The starting design was a 124-residue nanobody (VHH) directed against a Dabb family protein from a Candidatus Manganitrophaceae bacterium. It sat with its CDR1 and CDR3 loops against a helical face of the target and an adjoining loop. All structures and effects described here were computed, so each outcome reflects a modelled interface and not a laboratory measurement.

Target sequence: MLKHIVIWQLKEAVEDRSYSENAHVLRETLESLVGKIPGLLKIEVGFDENAKDPDVVLYSELESWEALSVYKEHPDHQAVIPLVKTLCTARRVVDYEV

Starting nanobody sequence: QVQLQESGGGLVQAGGSLRLSCAASGRTSIVLVIGWFRQAPGKEREFVATVRLKSGDAVYADFVKGRFTLSRDNAKNMVYLQMNSLKPEDTAVYYCGANLLRELTDNEATYIYWGQGTQVTVSS

Structure prediction before any mutation:
Amino acid sequence: MLKHIVIWQLKEAVEDRSYSENAHVLRETLESLVGKIPGLLKIEVGFDENAKDPDVVLYSELESWEALSVYKEHPDHQAVIPLVKTLCTARRVVDYEV
Amino acid sequence: QVQLQESGGGLVQAGGSLRLSCAASGRTSIVLVIGWFRQAPGKEREFVATVRLKSGDAVYADFVKGRFTLSRDNAKNMVYLQMNSLKPEDTAVYYCGANLLRELTDNEATYIYWGQGTQVTVSS
Repeated sequence: MLKHIVIWQLKEAVEDRSYSENAHVLRETLESLVGKIPGLLKIEVGFDENAKDPDVVLYSELESWEALSVYKEHPDHQAVIPLVKTLCTARRVVDYEV
Repeated sequence: QVQLQESGGGLVQAGGSLRLSCAASGRTSIVLVIGWFRQAPGKEREFVATVRLKSGDAVYADFVKGRFTLSRDNAKNMVYLQMNSLKPEDTAVYYCGANLLRELTDNEATYIYWGQGTQVTVSS
């Protein structure tokens, strides 16, 4: 099992929405990928709802390194990349097996 | 989540008119653009028209310019596609898609949520 963890900072006031609104947009969009992509076992998008400008974390579980490659190239994942690039900056990624 | 449902399709004679509806439900406040695409049998899905919900600004494909008009009722979370002077070549399944960014684009990949489609059949 592979853990794929991504952290972003939200950009200020993008698309005339607040940080909180844009964090919820990311959660809904990214969590909808579960069940659409082979080998993607879990997605959870988290942020501190009490913070004004929270960082956003994607926590995901994949079957394997091969499943991670499938995930990255999958059309449904590719479709959300413009949204993430528009709303977010300062991307950090950690990948590890357990 | 956002759910979209098309309606208003059917059989019409050439030269006739139909009005398609796209009803949005769920977390509709995050939807900024609604677009219409169509797919005829054996063809790729092609862009028809798209509208920015807040401003009403719209873009139309060249082949439907002057015949189709977008409108919206934001209080009801509805977008309408008025189709006039219909031709047999307009026969297709029509889909509405939702974009969470405000760009008015003809690229179907940028539309994240889709309806199930409504059949439009134009007889000669």

Residues are numbered sequentially along each chain, not by an antibody scheme. In CDR1, Arg27 formed a salt bridge with target Glu28, Ile30 lay against target Val25, and Leu32 rested on target Glu15. In CDR3, Leu100 and Leu101 met target Leu83, with Leu101 also reaching Glu15 and Thr86. Binder Arg102 paired with the target's acidic Glu15 and Asp16, and binder Ile112 touched target Thr29. Backbone hydrogen bonds joined binder Ile30 and Leu100 to target Arg17, and framework residues Gln1 and Val2 to target Glu28.

The first trial mutated leucine 32 to isoleucine in CDR1, where the leucine had rested on target Glu15. The change was computed to be unfavorable, and the starting design was kept. The variant could not be placed on the target with confidence, so no new contacts could be assigned. Isoleucine is the same size as leucine but branches next to the backbone, which suggested that shape mattered here as well as hydrophobicity.

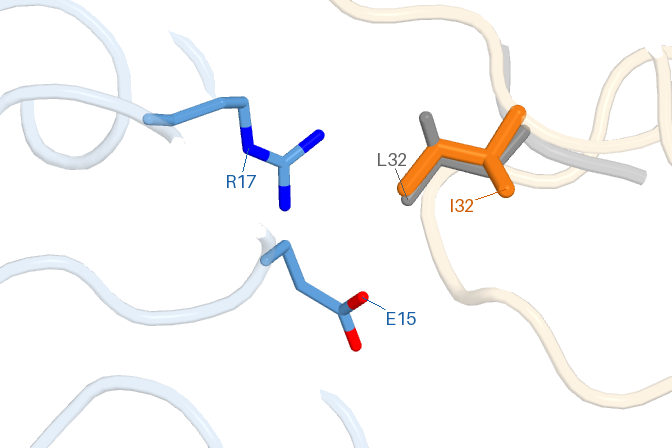
Leucine 32 to isoleucine near target Glu15 and Arg17, with the old side chain in gray, the new one in orange and target residues in blue. Throughout, dashed lines are the polar contacts of just the one model drawn; a bond that most other predictions lack is treated as absent in the text.

Trial 2 combined two CDR3 mutations, asparagine 99 to arginine and leucine 101 to phenylalanine. Asn99 had made no consistent contact, whereas Leu101 had touched target Glu15, Leu83 and Thr86. The calculation favored the pair, and both were carried forward in the best design so far. Arg99 only grazed target Leu83, while Phe101 lay against Val25, Leu83, Thr86 and Leu87. Nearby, binder Leu100 traded Leu83 for Val25, Thr110 reached Leu83, and the Arg102 backbone bonded to Glu15, although Gln1 and Arg27 each gave up a contact with target Glu28. A phenyl ring plausibly suited this largely nonpolar patch, but the trial could not separate the contributions of the two mutations.

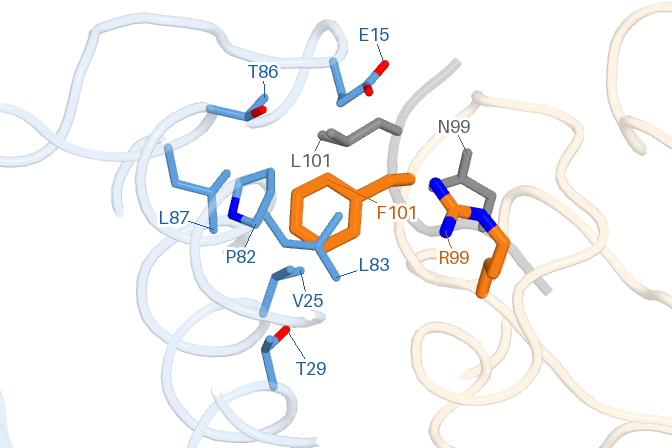
Leucine 101 to phenylalanine and asparagine 99 to arginine, shown with target Val25, Leu83, Thr86 and Leu87.

In trial 3, leucine 32, still lying against target Glu15, was changed to asparagine. This was strongly disfavored by the calculation and was dropped. No reliable binding arrangement emerged. Asparagine branches at the same point as leucine but ends in a polar amide, so the position appeared to need nonpolar bulk even beside a charged target residue.

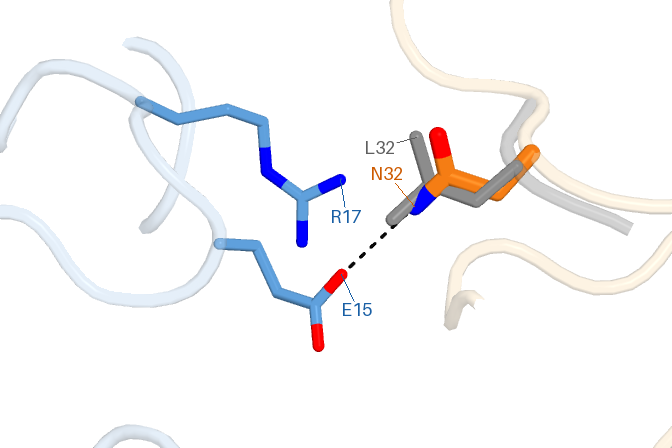
Leucine 32 to asparagine, with target Glu15 and Arg17.

Trial 4 mutated tyrosine 113 to serine at the end of CDR3. The tyrosine had been lying against target Glu28 and hydrogen bonding to it. The mutation was computed to be favorable, and Ser113 joined the best design so far. The serine had no lasting contact with the target, but binder Gln1 recovered its backbone hydrogen bond to Glu28 and binder Arg27 gained a hydrogen bond to target His24. Removing the large ring may have allowed the N-terminus and CDR1 to settle more comfortably against the helix.

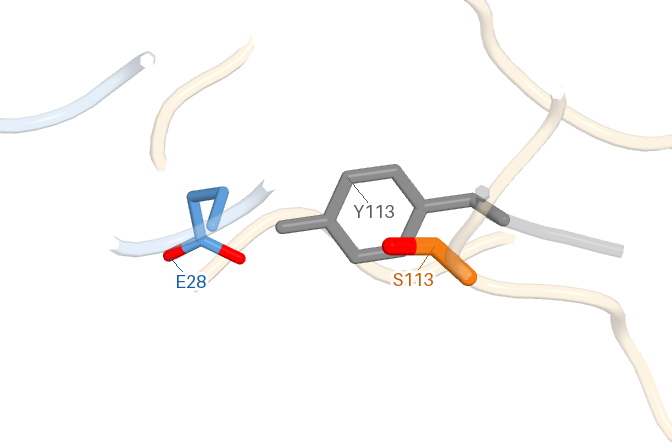
Tyrosine 113 to serine, with target Glu28.

Serine 29 to asparagine followed in trial 5, at a CDR1 position that had only brushed target Glu21. The effect was computed to be essentially neutral, and the serine was retained. Asn29 did form a hydrogen bond with Glu21. Such a bond at the edge of an interface may do little more than replace the bonds both groups would otherwise make with water.

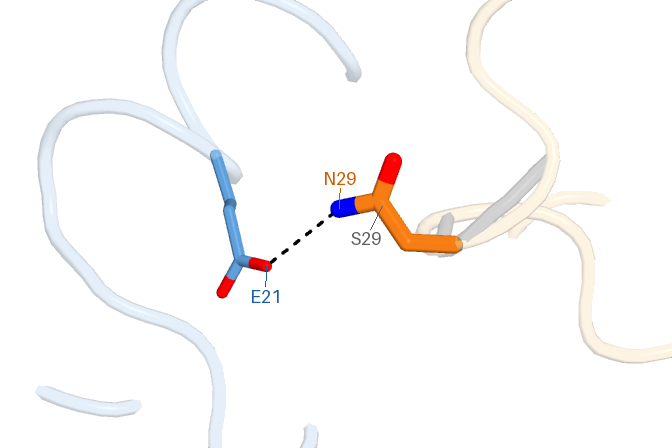
Serine 29 to asparagine, with target Glu21.

Trial 6 changed phenylalanine 101 to arginine, replacing the ring that covered target Val25, Leu83, Thr86 and Leu87. The calculation strongly disfavored it, leaving the best design so far unchanged. The position of this variant on the target was uncertain. A charged guanidinium group is costly to take out of water, and these mostly hydrocarbon side chains probably offered little in return.

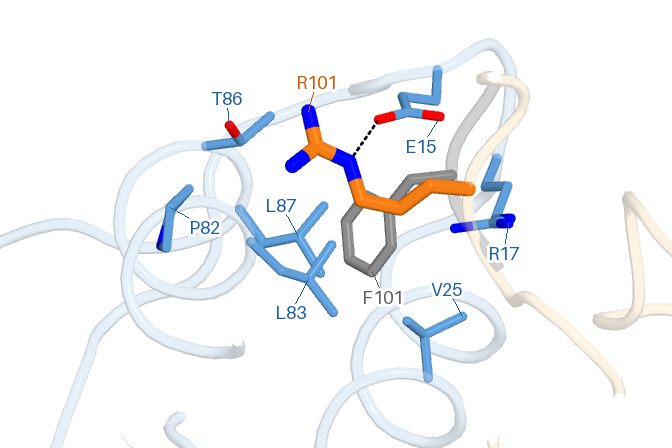
Phenylalanine 101 to arginine, shown with target Glu15, Val25, Leu83, Thr86 and Leu87.

In trial 7 the same residue, seated on the same patch, was mutated from phenylalanine 101 to tyrosine. The result was computed to be highly unfavorable, and Phe101 stayed. Again the model gave no dependable complex. Since tyrosine differs only by a hydroxyl at the tip of the ring, the site may have lacked either the room or a hydrogen-bonding partner for that group.

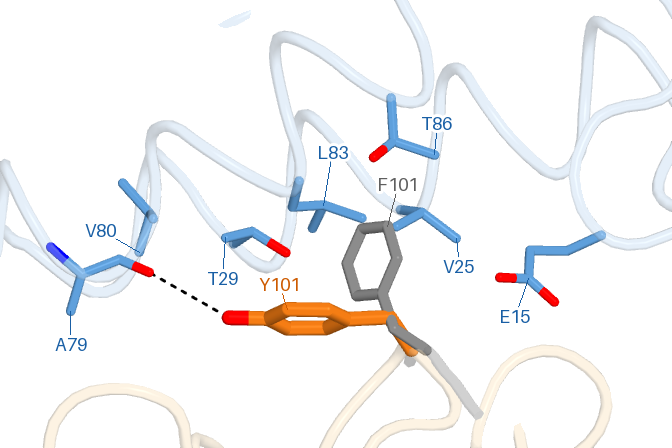
Phenylalanine 101 to tyrosine, shown with target Val25, Thr29, Ala79, Val80 and Leu83.

Trial 8 paired arginine 27 to lysine in CDR1 with arginine 102 to asparagine in CDR3. Arg27 had lain against target His24 and hydrogen bonded to it, while Arg102 had lain along target Glu15 and bonded to it through the backbone. Together the mutations were disfavored by the calculation, and both arginines were kept. Lys27 still touched His24 but made no hydrogen bond, and Asn102 preserved only the backbone bond to Glu15. Position 102 also lost its positive charge beside an acidic loop. Either change, or both, could have accounted for the outcome.

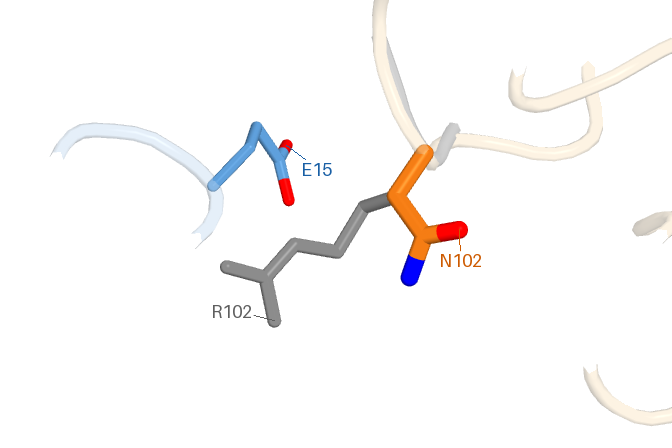
Arginine 102 to asparagine, with target Glu15.

Trial 9 mutated phenylalanine 101 to isoleucine, again in place of the ring spanning target Val25, Leu83, Thr86 and Leu87. This was computed to be very unfavorable and was not adopted. Ile101 reached only Leu83. The hydrogen bond from binder Arg27 to target His24 also disappeared, as did the contact between binder Thr110 and target Leu83. Hydrophobicity alone seemed insufficient, and the results with arginine, tyrosine and isoleucine together pointed to a need for a broad, wholly nonpolar side chain.

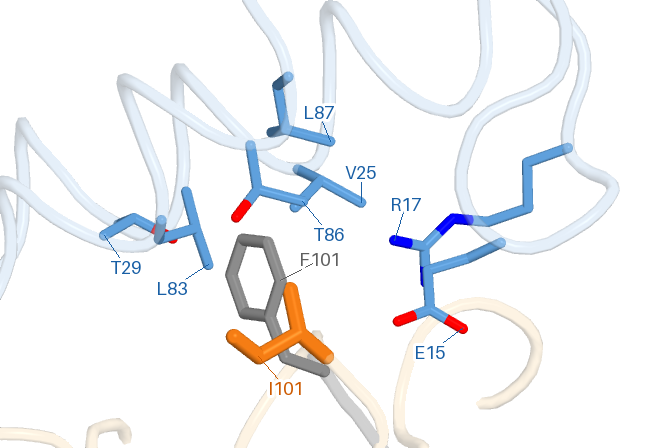
Phenylalanine 101 to isoleucine, shown with target Val25, Leu83, Thr86 and Leu87.

Trial 10 returned to the CDR1 residue resting on target Glu15, changing leucine 32 to valine. The calculation disfavored the mutation, so leucine remained. Val32 no longer met Glu15 and made only a glancing contact with target Arg17. The shorter side chain, branched near the backbone like isoleucine, probably could not extend across the gap.

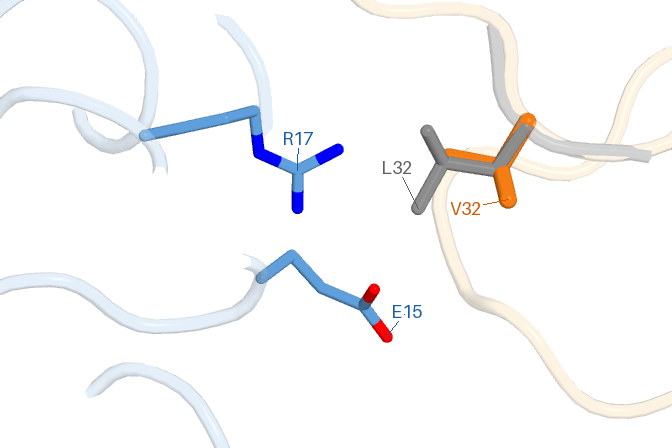
Leucine 32 to valine, with target Glu15 and Arg17.

In trial 11, leucine 32 to alanine cut the side chain that touched target Glu15 down to a methyl group. It was computed to be strongly unfavorable and was discarded. Ala32 had no persistent contact with the target. Binder Phe101 now touched Glu15 and Arg102 formed a salt bridge with target Asp16, but binder Thr110 and Ile112 lost their contacts with Leu83 and Glu28, respectively. This pattern suggested that CDR3 had shifted toward the target loop without making up for the missing leucine.

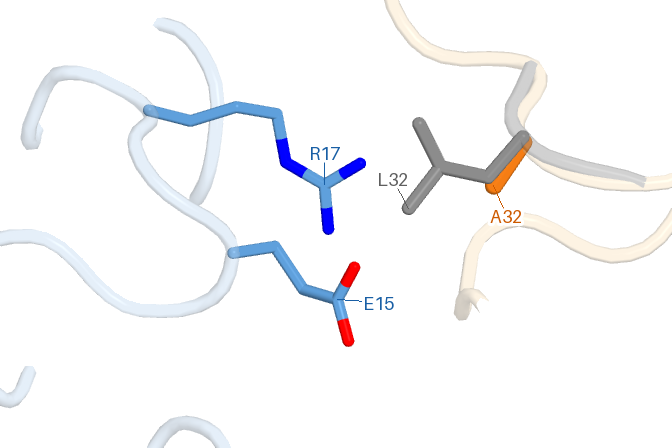
Leucine 32 to alanine, with target Glu15 and Arg17.

Trial 12 mutated isoleucine 30 to tyrosine in CDR1. The isoleucine had lain on target Val25, with its backbone hydrogen bonded to target Arg17. The substitution was disfavored by the calculation, and Ile30 was retained. Tyr30 kept both interactions and extended to target Glu21 and His24. At target Glu28, binder Arg27 gained a salt bridge while Gln1 lost its backbone hydrogen bond. The contacts did not clearly explain the outcome, although the larger ring may have displaced its neighbors.

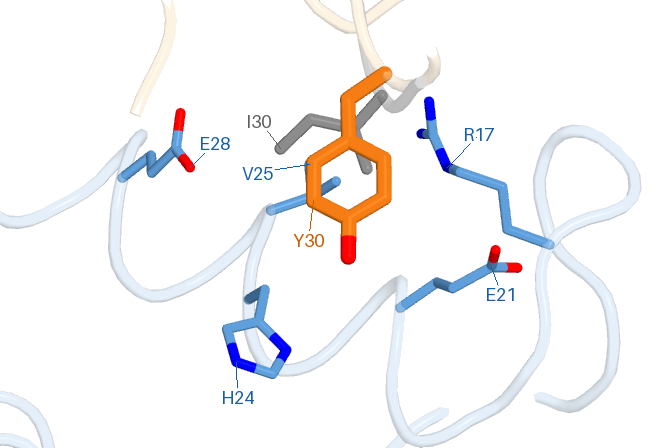
Isoleucine 30 to tyrosine, shown with target Arg17, Glu21, His24, Val25 and Glu28.

Trial 13 changed asparagine 107 to proline, at a CDR3 position with no regular target contact. The computed effect was highly unfavorable, and the asparagine stayed. No trustworthy placement was obtained for the variant. Proline restricts the backbone and lacks an amide hydrogen, so it may have distorted the loop that presented residues 100 to 102 to the target.

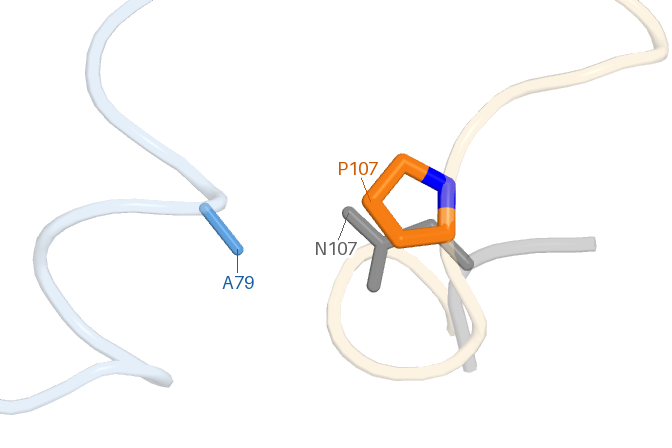
Asparagine 107 to proline, with target Ala79.

In trial 14, leucine 32 to tyrosine put an aromatic ring where the leucine had met target Glu15. This was computed to be unfavorable and was not carried forward. Tyr32 lay against both Glu15 and Arg17 and hydrogen bonded to the Glu15 backbone. Binder Phe101 also reached Glu15, while Arg102 exchanged its own backbone bond for a bond to the backbone of Glu15 and added a salt bridge to target Asp16. These gains did not account for the result. Across the substitutions at position 32, the simplest inference was that leucine's particular size, branching and nonpolar character fitted the space best.

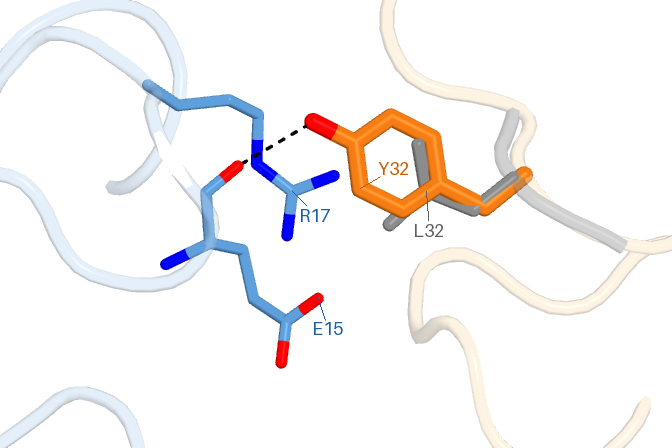
Leucine 32 to tyrosine, with target Glu15 and Arg17.

Trial 15 mutated leucine 100 to phenylalanine in CDR3. The leucine had lain against target Val25 and Glu28, with a backbone hydrogen bond to target Arg17. The calculation strongly favored this mutation, and the variant became the best design so far. Phe100 had the same partners as the leucine. Elsewhere, binder Gln1 came to rest on Glu28, Ile112 moved from target Ser32 to Thr29, and Thr110 left Leu83. The contacts alone did not explain so large an effect, but the flat ring may have covered Val25 and the hydrocarbon portion of Glu28 more completely.

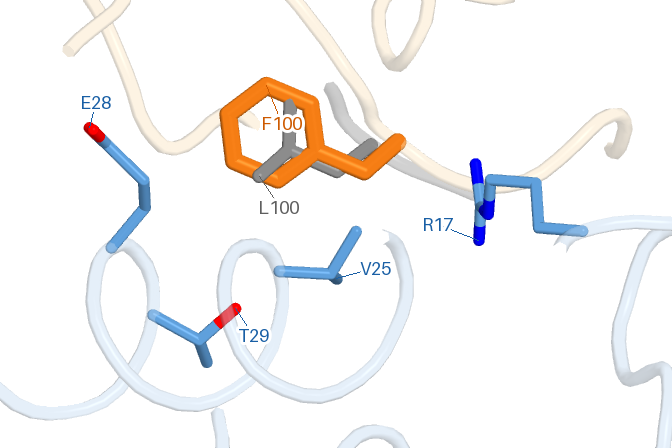
Leucine 100 to phenylalanine, shown with target Arg17, Val25, Glu28 and Thr29.

Trial 16 changed phenylalanine 100 to isoleucine, replacing the residue that lay on target Val25 and Glu28 and bonded through its backbone to Arg17. It was strongly disfavored by the calculation, and Phe100 was kept. The model could not settle on a credible complex. Because leucine had supported a defined interface here, the problem may have been isoleucine's branching next to the backbone as well as the loss of the ring.

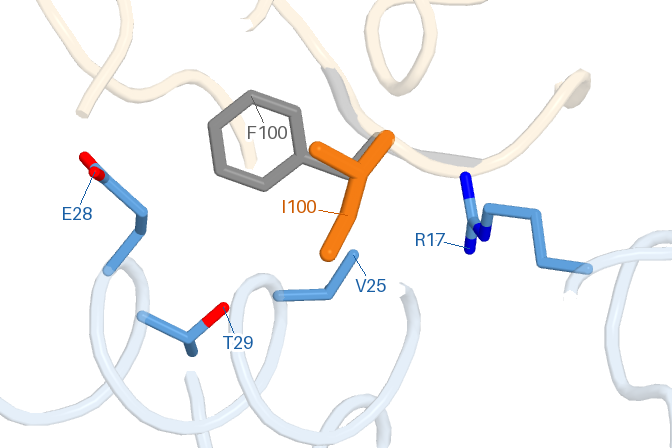
Phenylalanine 100 to isoleucine, with the variant laid onto the earlier design's pose beside target Arg17, Val25, Glu28 and Thr29.

The best design overall was that of trial 15, which differed from the start by Arg99, Phe100, Phe101 and Ser113. It was strongly favored over the starting design by the calculation, and its interface was predicted with confidence.

Final nanobody sequence: QVQLQESGGGLVQAGGSLRLSCAASGRTSIVLVIGWFRQAPGKEREFVATVRLKSGDAVYADFVKGRFTLSRDNAKNMVYLQMNSLKPEDTAVYYCGARFFRELTDNEATYISWGQGTQVTVSS

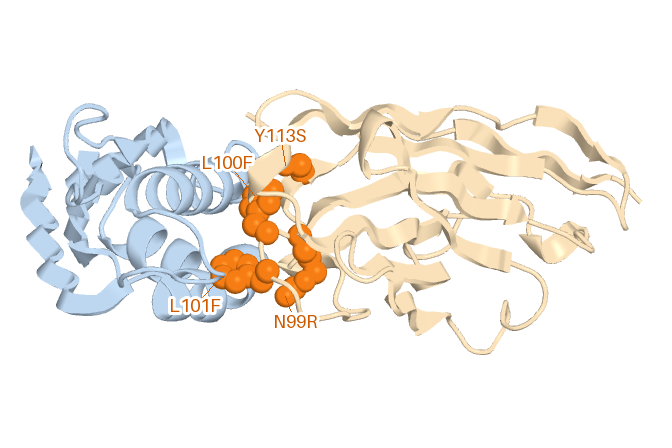
The whole final complex, with the target in pale blue, the binder in pale orange and the side chains that differ from the start as orange spheres.

Taken together, the predictions favored a binder that placed two adjacent phenylalanines on the target's helices, Phe100 over Val25 and Glu28 and Phe101 over Val25, Leu83, Thr86 and Leu87. In CDR1 they favored leucine at position 32 against target Glu15, and isoleucine over tyrosine at position 30 against Val25. Backbone hydrogen bonds from binder positions 30 and 100 to target Arg17 accompanied this core, and Gln1 and Ile112 flanked it at target Glu28. Arginines at positions 27 and 102, facing target His24 and Glu15, were preferred to the lysine and asparagine pair, and a small serine was preferred to tyrosine at position 113. The predictions argued against charge or a ring hydroxyl at position 101, isoleucine at 32, 100 or 101, smaller, polar or aromatic replacements for Leu32, and proline at 107. Added contacts at positions 29, 30 and 32 brought no computed benefit, so the target appeared to reward close nonpolar fit more than additional hydrogen bonds.